Interface mutations in a nanobody designed against a bacterial peroxiredoxin

The starting design is a 124-residue nanobody (VHH) that sits with all three CDR loops against a bacterial thioredoxin-dependent peroxiredoxin.

Target: MAEMPGIGAKAPDFHLDRDGGGKAKPADFRGRKLVLYFYPKDDTTGCTQEAKDFSALAGDFDKAGAIVVGVSPDPAKKHDKFKAKHDLAVALLSDESTAMLAAYGVWKEKSLYGRKYMGVERTTFLIDGKGVIRAIWPKVKVAGHAQAVLEAVRAL

Starting design: QVQLQESGGGLVQPGGSLRLSCAASGFAIDDSIMSWVRQAPEKGLEWVSTIIFEEGVIYYKDSVKGRFTVSRDNAKNTLYLQMNSLKPEDAAQYYCARDLNENAKSFEEAEYLRGQGTQVTVSS

Computed backbone of the complex, before any changes:
Amino acid sequence: MAEMPGIGAKAPDFHLDRDGGGKAKPADFRGRKLVLYFYPKDDTTGCTQEAKDFSALAGDFDKAGAIVVGVSPDPAKKHDKFKAKHDLAVALLSDESTAMLAAYGVWKEKSLYGRKYMGVERTTFLIDGKGVIRAIWPKVKVAGHAQAVLEAVRAL
Amino acid sequence: QVQLQESGGGLVQPGGSLRLSCAASGFAIDDSIMSWVRQAPEKGLEWVSTIIFEEGVIYYKDSVKGRFTVSRDNAKNTLYLQMNSLKPEDAAQYYCARDLNENAKSFEEAEYLRGQGTQVTVSS
């Protein structure tokens, strides 16, 4: 299991399918602050509220020079349906292989009644325009989170 | 207030199908360990299947694998059990159940909050 990168480290690389077709990579975001949030699964109660909270603040993030990008193991076509269903304004990346999730240290082994399964630990990274990690929110509780991230973006 | 309401039971012939529904309120089913359990006359409660948390990992009792399918609609906070190829031994009162303590040794031994149930009868 890869160790989570720390504040001051270069953000791990990625090249993933996104909602709406095409791929996304770090170079697409150079010069802008990048908010990467990792979540377990499209169209679940917590993940939907988190995506809605970030979407409601999308204009404020843009004015602060930031772009918000969500990442889950769901296929890109599922992201398309999720975005359309809830009118979401955030970009969503598809990490079906879980390689990006592992590189960011958020792909965790969990256990229930002696049965093991893998899941995403809800985590948000703030990455500056040079690709350096500037803040990390591990084990995110959704209430108030998007606003807290926005305040951190503004302070950067 | 926490509530669970099962529906969709009925009388079917062997080999038939039924789809059970469970409407939940007062909590999010995708932030819980949710199970289908059943009870035949003069028998104890029997675990059938479980779906867990946001990840939605699903476990089935061996005797129902391939015949039963659990799903959920998180927007409606509703759990489903699609039962195909029904056998006489599947006849029971079926309950939608929330694992109360999340600390049992097994799904079979968990403490459940359950609804009133819905009856499934399989006869020719």

Residues are numbered sequentially along each chain, without an antibody numbering scheme. CDR1 rests on target T44 and T45. CDR2 reaches from there to the target's strand residues L112 and Y117, and CDR3 gathers around its loop residue Y113. All structures and binding changes are computed, and none has been checked by measurement. Each step mutates the reference, meaning the best design so far, and is compared with it.

Step 1 tests F107A in CDR3, where the phenylalanine lies against target L112, Y113 and R115. What F107A produces is weaker predicted binding. The variant cannot be placed reliably on the target, probably because a methyl group cannot cover the surface that the ring did.

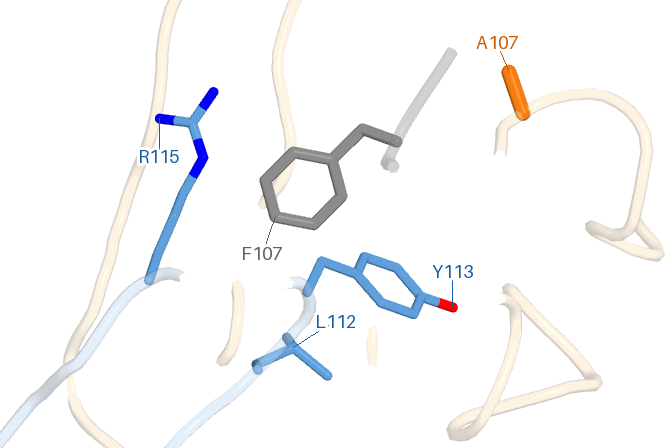
F107A laid onto the earlier pose, with the old side chain in gray, the new one in orange and target L112, Y113 and R115 in blue. Each close-up shows one of several predicted models, with close polar atoms joined by dashes; the text counts only contacts that most of the models share.

Step 2 makes D99N in CDR3, neutralising an aspartate that hydrogen-bonds to target Y113. Under this variant, interaction with the target is predicted to be essentially unaffected, and the reference stands. Asparagine keeps the bond, suggesting that it needs no charge. Elsewhere, binder D31 gains a hydrogen bond to the target's G46 backbone, while binder E54 loses those to target T44, G46 and C47.

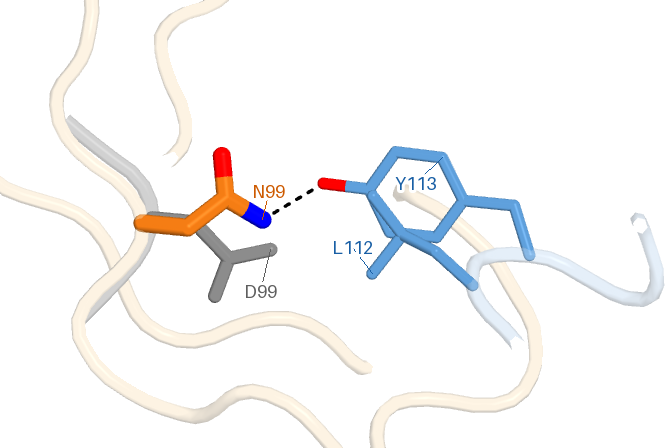
D99N beside target L112 and Y113, with the old binder laid onto the new pose.

Step 3 tests Y59S in CDR2, removing a ring that rests on target R115. Against the reference, Y59S likely ties on predicted binding and is not kept. Serine still touches R115, and binder T50 and D31 gain contacts as binder E54 and E55 lose hydrogen bonds. These shifts may offset one another.

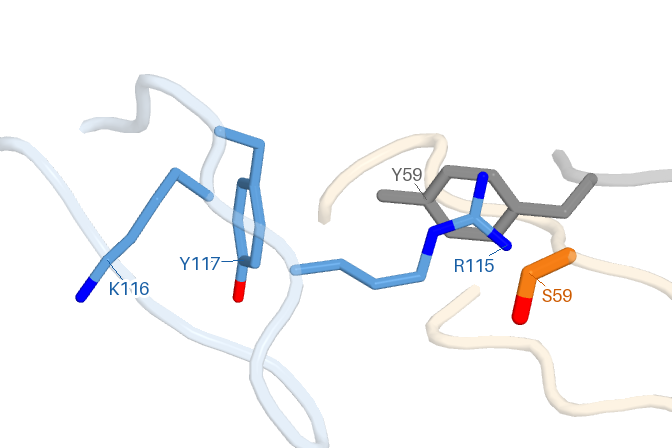
Y59S with target R115, K116 and Y117.

Step 4 makes K105F at a CDR3 lysine that only grazes target Y113. Engineered into the reference, the mutation is predicted to loosen binding greatly. No dependable bound arrangement emerges, and the lysine's slight contact does not explain so large a loss. Its charge or its influence on the loop's shape may matter.

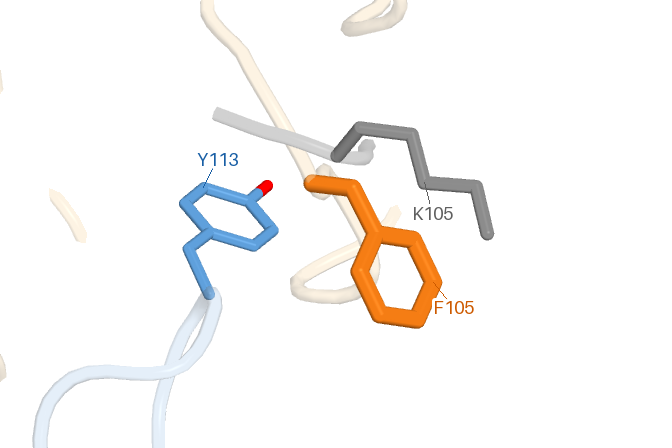
K105F laid onto the earlier pose, near target Y113.

Step 5 pairs D30R with K105S. In CDR1, D30 sits against target T44 and T45 and hydrogen-bonds to both the backbone and side chain of T45, while binder K105 brushes target Y113. Edited in this way, the binder is expected to bind less strongly. Its placement becomes uncertain. Arginine cannot accept hydrogen bonds as aspartate does, but either mutation could be responsible.

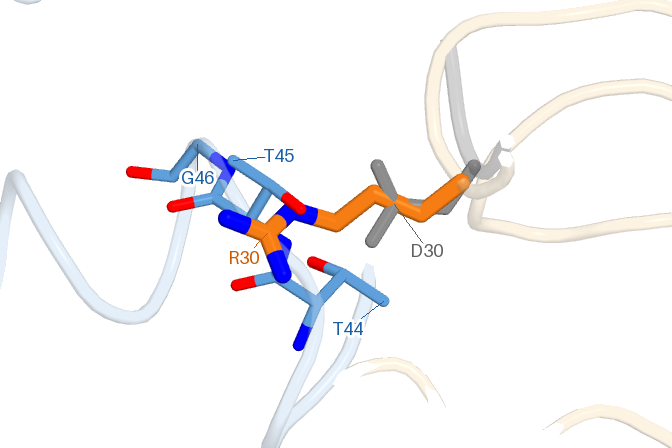
D30R laid onto the earlier pose, with target T44, T45 and G46.

Step 6 tests K105N alone, replacing the lysine at the edge of target Y113 with a short amide. Introducing K105N is predicted to lower binding. No trustworthy contacts can be assigned. Since a small polar residue and a large aromatic one both fare poorly, the cost seems to lie partly in losing lysine's length or charge.

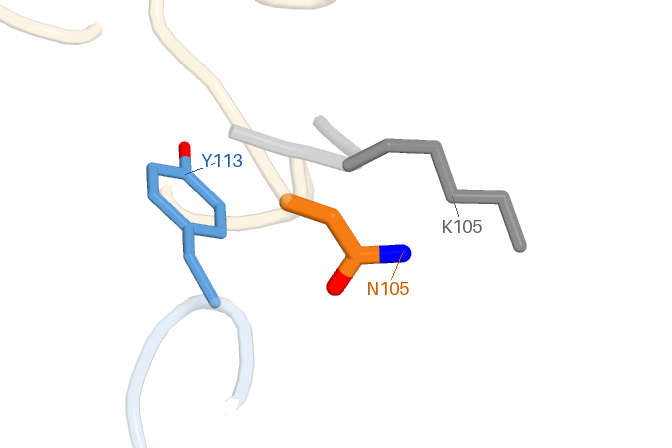
K105N laid onto the earlier pose, near target Y113.

Step 7 combines Y59D and A104F. Binder Y59 leans on target R115, while A104 in CDR3 fits against target Y113 and hydrogen-bonds to it through its own backbone. What the pair produces is far weaker predicted binding, with no well-defined complex. Phenylalanine may crowd the target tyrosine, although the new aspartate's effect cannot be separated out.

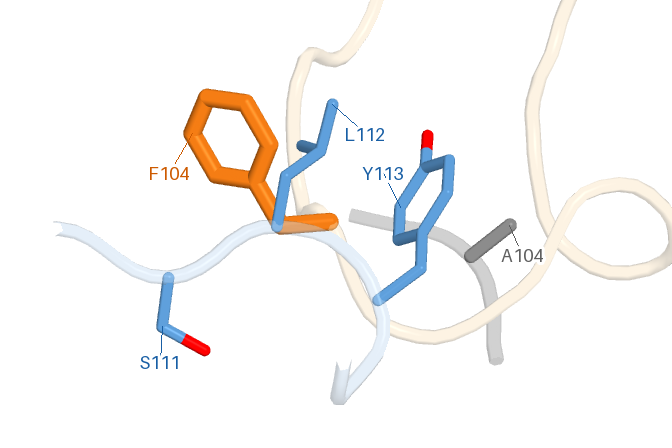
A104F laid onto the earlier pose, with target S111, L112 and Y113.

Step 8 makes D30N, keeping the shape but removing the charge of the residue that engages target T44 and T45. Under this variant, the interaction is predicted to be disfavoured, and the binder's position is unresolved. A carboxylate probably accepts hydrogen bonds from the backbone and hydroxyl of target T45 better than an amide can.

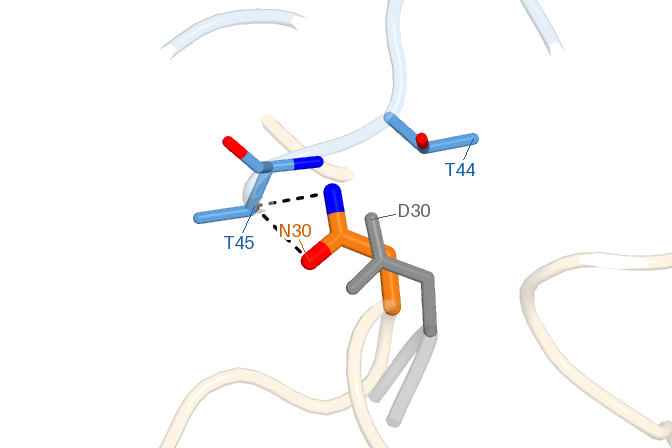
D30N with target T44 and T45.

Step 9 tests N103D in CDR3, where the asparagine's backbone hydrogen-bonds to target Y113. Against the reference, N103D likely loses on predicted binding. The variant has no reliable placement. Aspartate could make the same backbone bond, so that contact does not explain the result, but extra negative charge may disturb an already acidic loop.

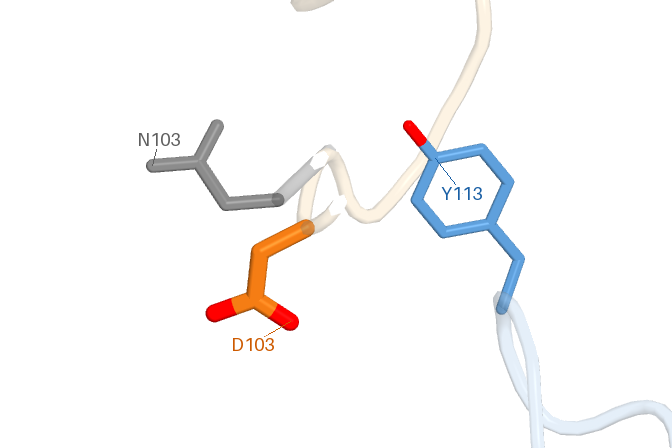
N103D laid onto the earlier pose, near target Y113.

Step 10 makes E55Q in CDR2. The glutamate forms a salt bridge with target K110, rests on target Y117 and hydrogen-bonds through its backbone to target K41. Engineered into the reference, the mutation tightens predicted binding, and the variant becomes the new reference. Glutamine gives up both lysine contacts, settles against target P40, Y117 and G119, and hydrogen-bonds to the backbone of target V120. A neutral amide can donate a hydrogen bond and is easier to bury than a carboxylate, which may suit this site. Elsewhere, binder W47, T50 and D31 gain contacts with target R115, Y113 and G46 respectively, while binder E54 loses contact with target T44 and its bond to G46.

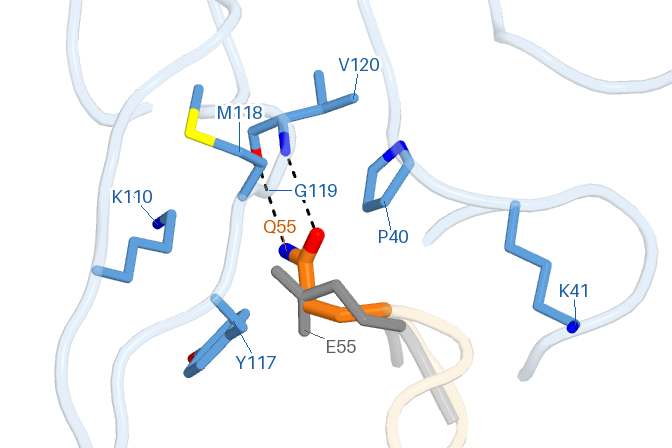
E55Q with target P40, K41, K110, Y117, M118, G119 and V120.

Step 11 combines D30F and Y59P. Binder D30 still engages target T44 and T45, and binder Y59 now hydrogen-bonds to the target's K116 backbone as well as touching R115. With these mutations, the binder is expected to bind far less strongly, and no credible arrangement is found. Phenylalanine cannot make the aspartate's side-chain hydrogen bonds, and proline may distort the CDR2 backbone, so both could contribute.

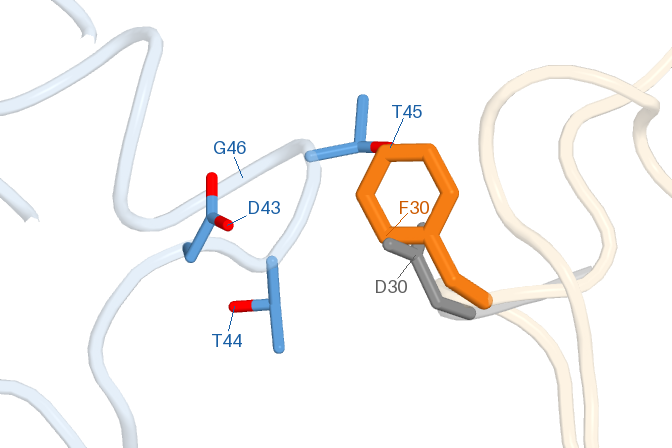
D30F laid onto the earlier pose, with target D43, T44, T45 and G46.

Step 12 tests K105R. In the current reference, the lysine's backbone hydrogen-bonds to that of target G114. Introducing K105R is predicted to leave binding about intact, and lysine is retained. Arginine makes the same bond. Set beside the phenylalanine and asparagine variants, this suggests a preference for a long, positively charged side chain.

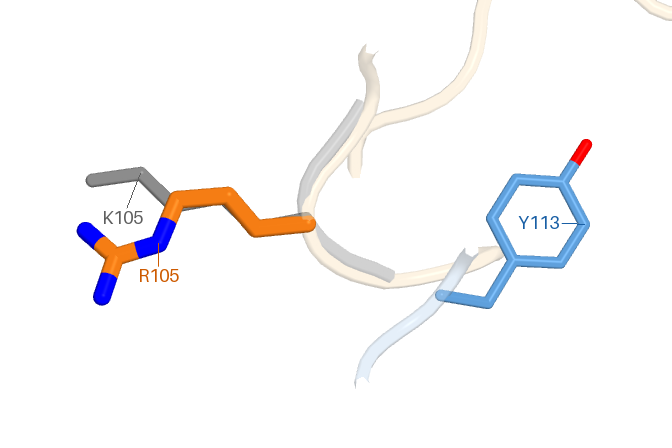
K105R near target Y113.

Step 13 pairs D31S with Y59W. In CDR1, D31 touches target T45 and hydrogen-bonds to the G46 backbone, while binder Y59 contacts target R115 and the K116 backbone. What the pair produces is tighter predicted binding, and both mutations are carried forward. Serine only skims T45 and G46, whereas tryptophan loses the backbone bond but spreads across target L112, R115 and Y117. Binder A104 gains a backbone-to-backbone bond with target Y113, binder I52 leaves target L112, and binder E54 shifts from target C47 to T44. The larger ring plausibly covers the strand surface better, but neither mutation is tested alone.

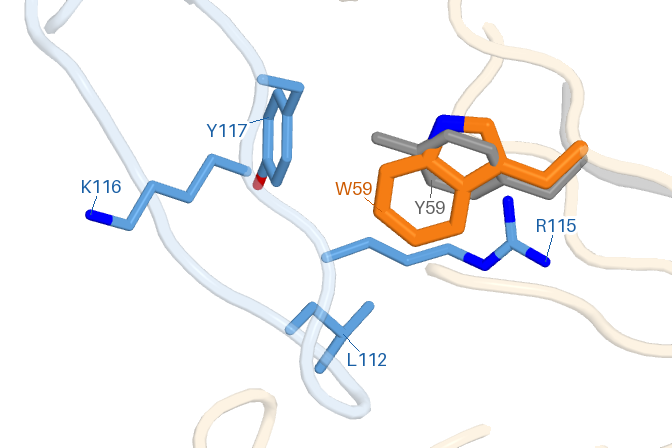
Y59W with target L112, R115, K116 and Y117.

Step 14 combines A28P and W59Y. In CDR1, A28 touches target T45, while binder W59 spans target L112, R115 and Y117. Under this variant, the interaction is predicted to be strongly disfavoured. Proline still touches T45. Tyrosine keeps L112 and R115 and regains the bond to target K116, but no longer reaches Y117, and binder A104 loses its backbone-to-backbone bond with target Y113. The smaller ring, a proline constraint on CDR1, or both may account for the loss.

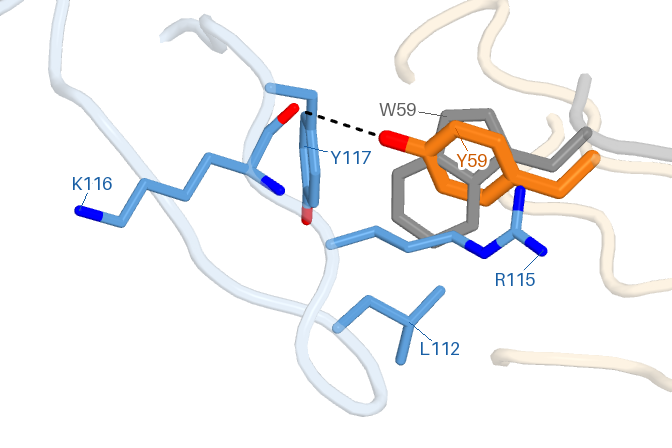
W59Y with target L112, R115, K116 and Y117.

Step 15 makes F107D, replacing a ring that now lies against target Y113. Against the reference, F107D likely loses on predicted binding by a wide margin. Aspartate makes no lasting contact with the target. Together with the alanine variant, this points to a need for a large nonpolar side chain here.

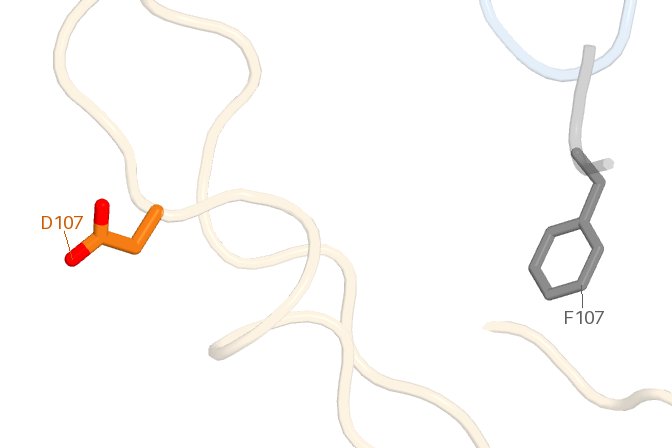
F107D, with the old binder laid onto the new pose and no target residue near enough to draw.

The best design overall comes from step 13 and carries D31S, E55Q and Y59W. Its predicted binding is far better than that of the starting design, and its interface is modelled with moderate confidence.

Final design: QVQLQESGGGLVQPGGSLRLSCAASGFAIDSSIMSWVRQAPEKGLEWVSTIIFEQGVIWYKDSVKGRFTVSRDNAKNTLYLQMNSLKPEDAAQYYCARDLNENAKSFEEAEYLRGQGTQVTVSS

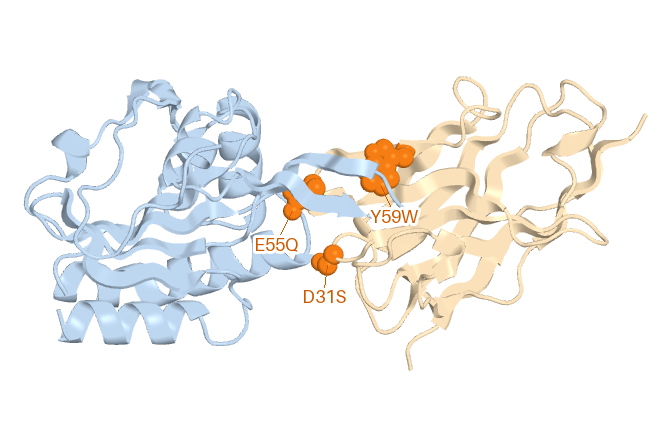
The whole final complex, with the target in pale blue, the binder in pale orange and the side chains that differ from the start as orange spheres.

The predictions favour a binder that covers target L112, Y113, R115 and Y117 with large aromatic side chains: phenylalanine at position 107 and tryptophan at 59, the latter's gain seen only alongside serine at 31. Next to that patch, they prefer neutral glutamine at binder position 55, bonded to the target's V120 backbone, over a salt-bridging glutamate. At target T44 and T45, they favour a carboxylate at binder position 30. Around target Y113 and G114, they favour a CDR3 with lysine or arginine at 105 and asparagine at 103, while 99 accepts either aspartate or asparagine.

The changes they disfavour in the binder are shrinking or charging position 107, neutralising 30, adding an acid at 103 and removing the long basic side chain at 105. Bulk at 104, aspartate at 59 and proline at 28 or 59 also look best avoided, although each appears only in a double mutation.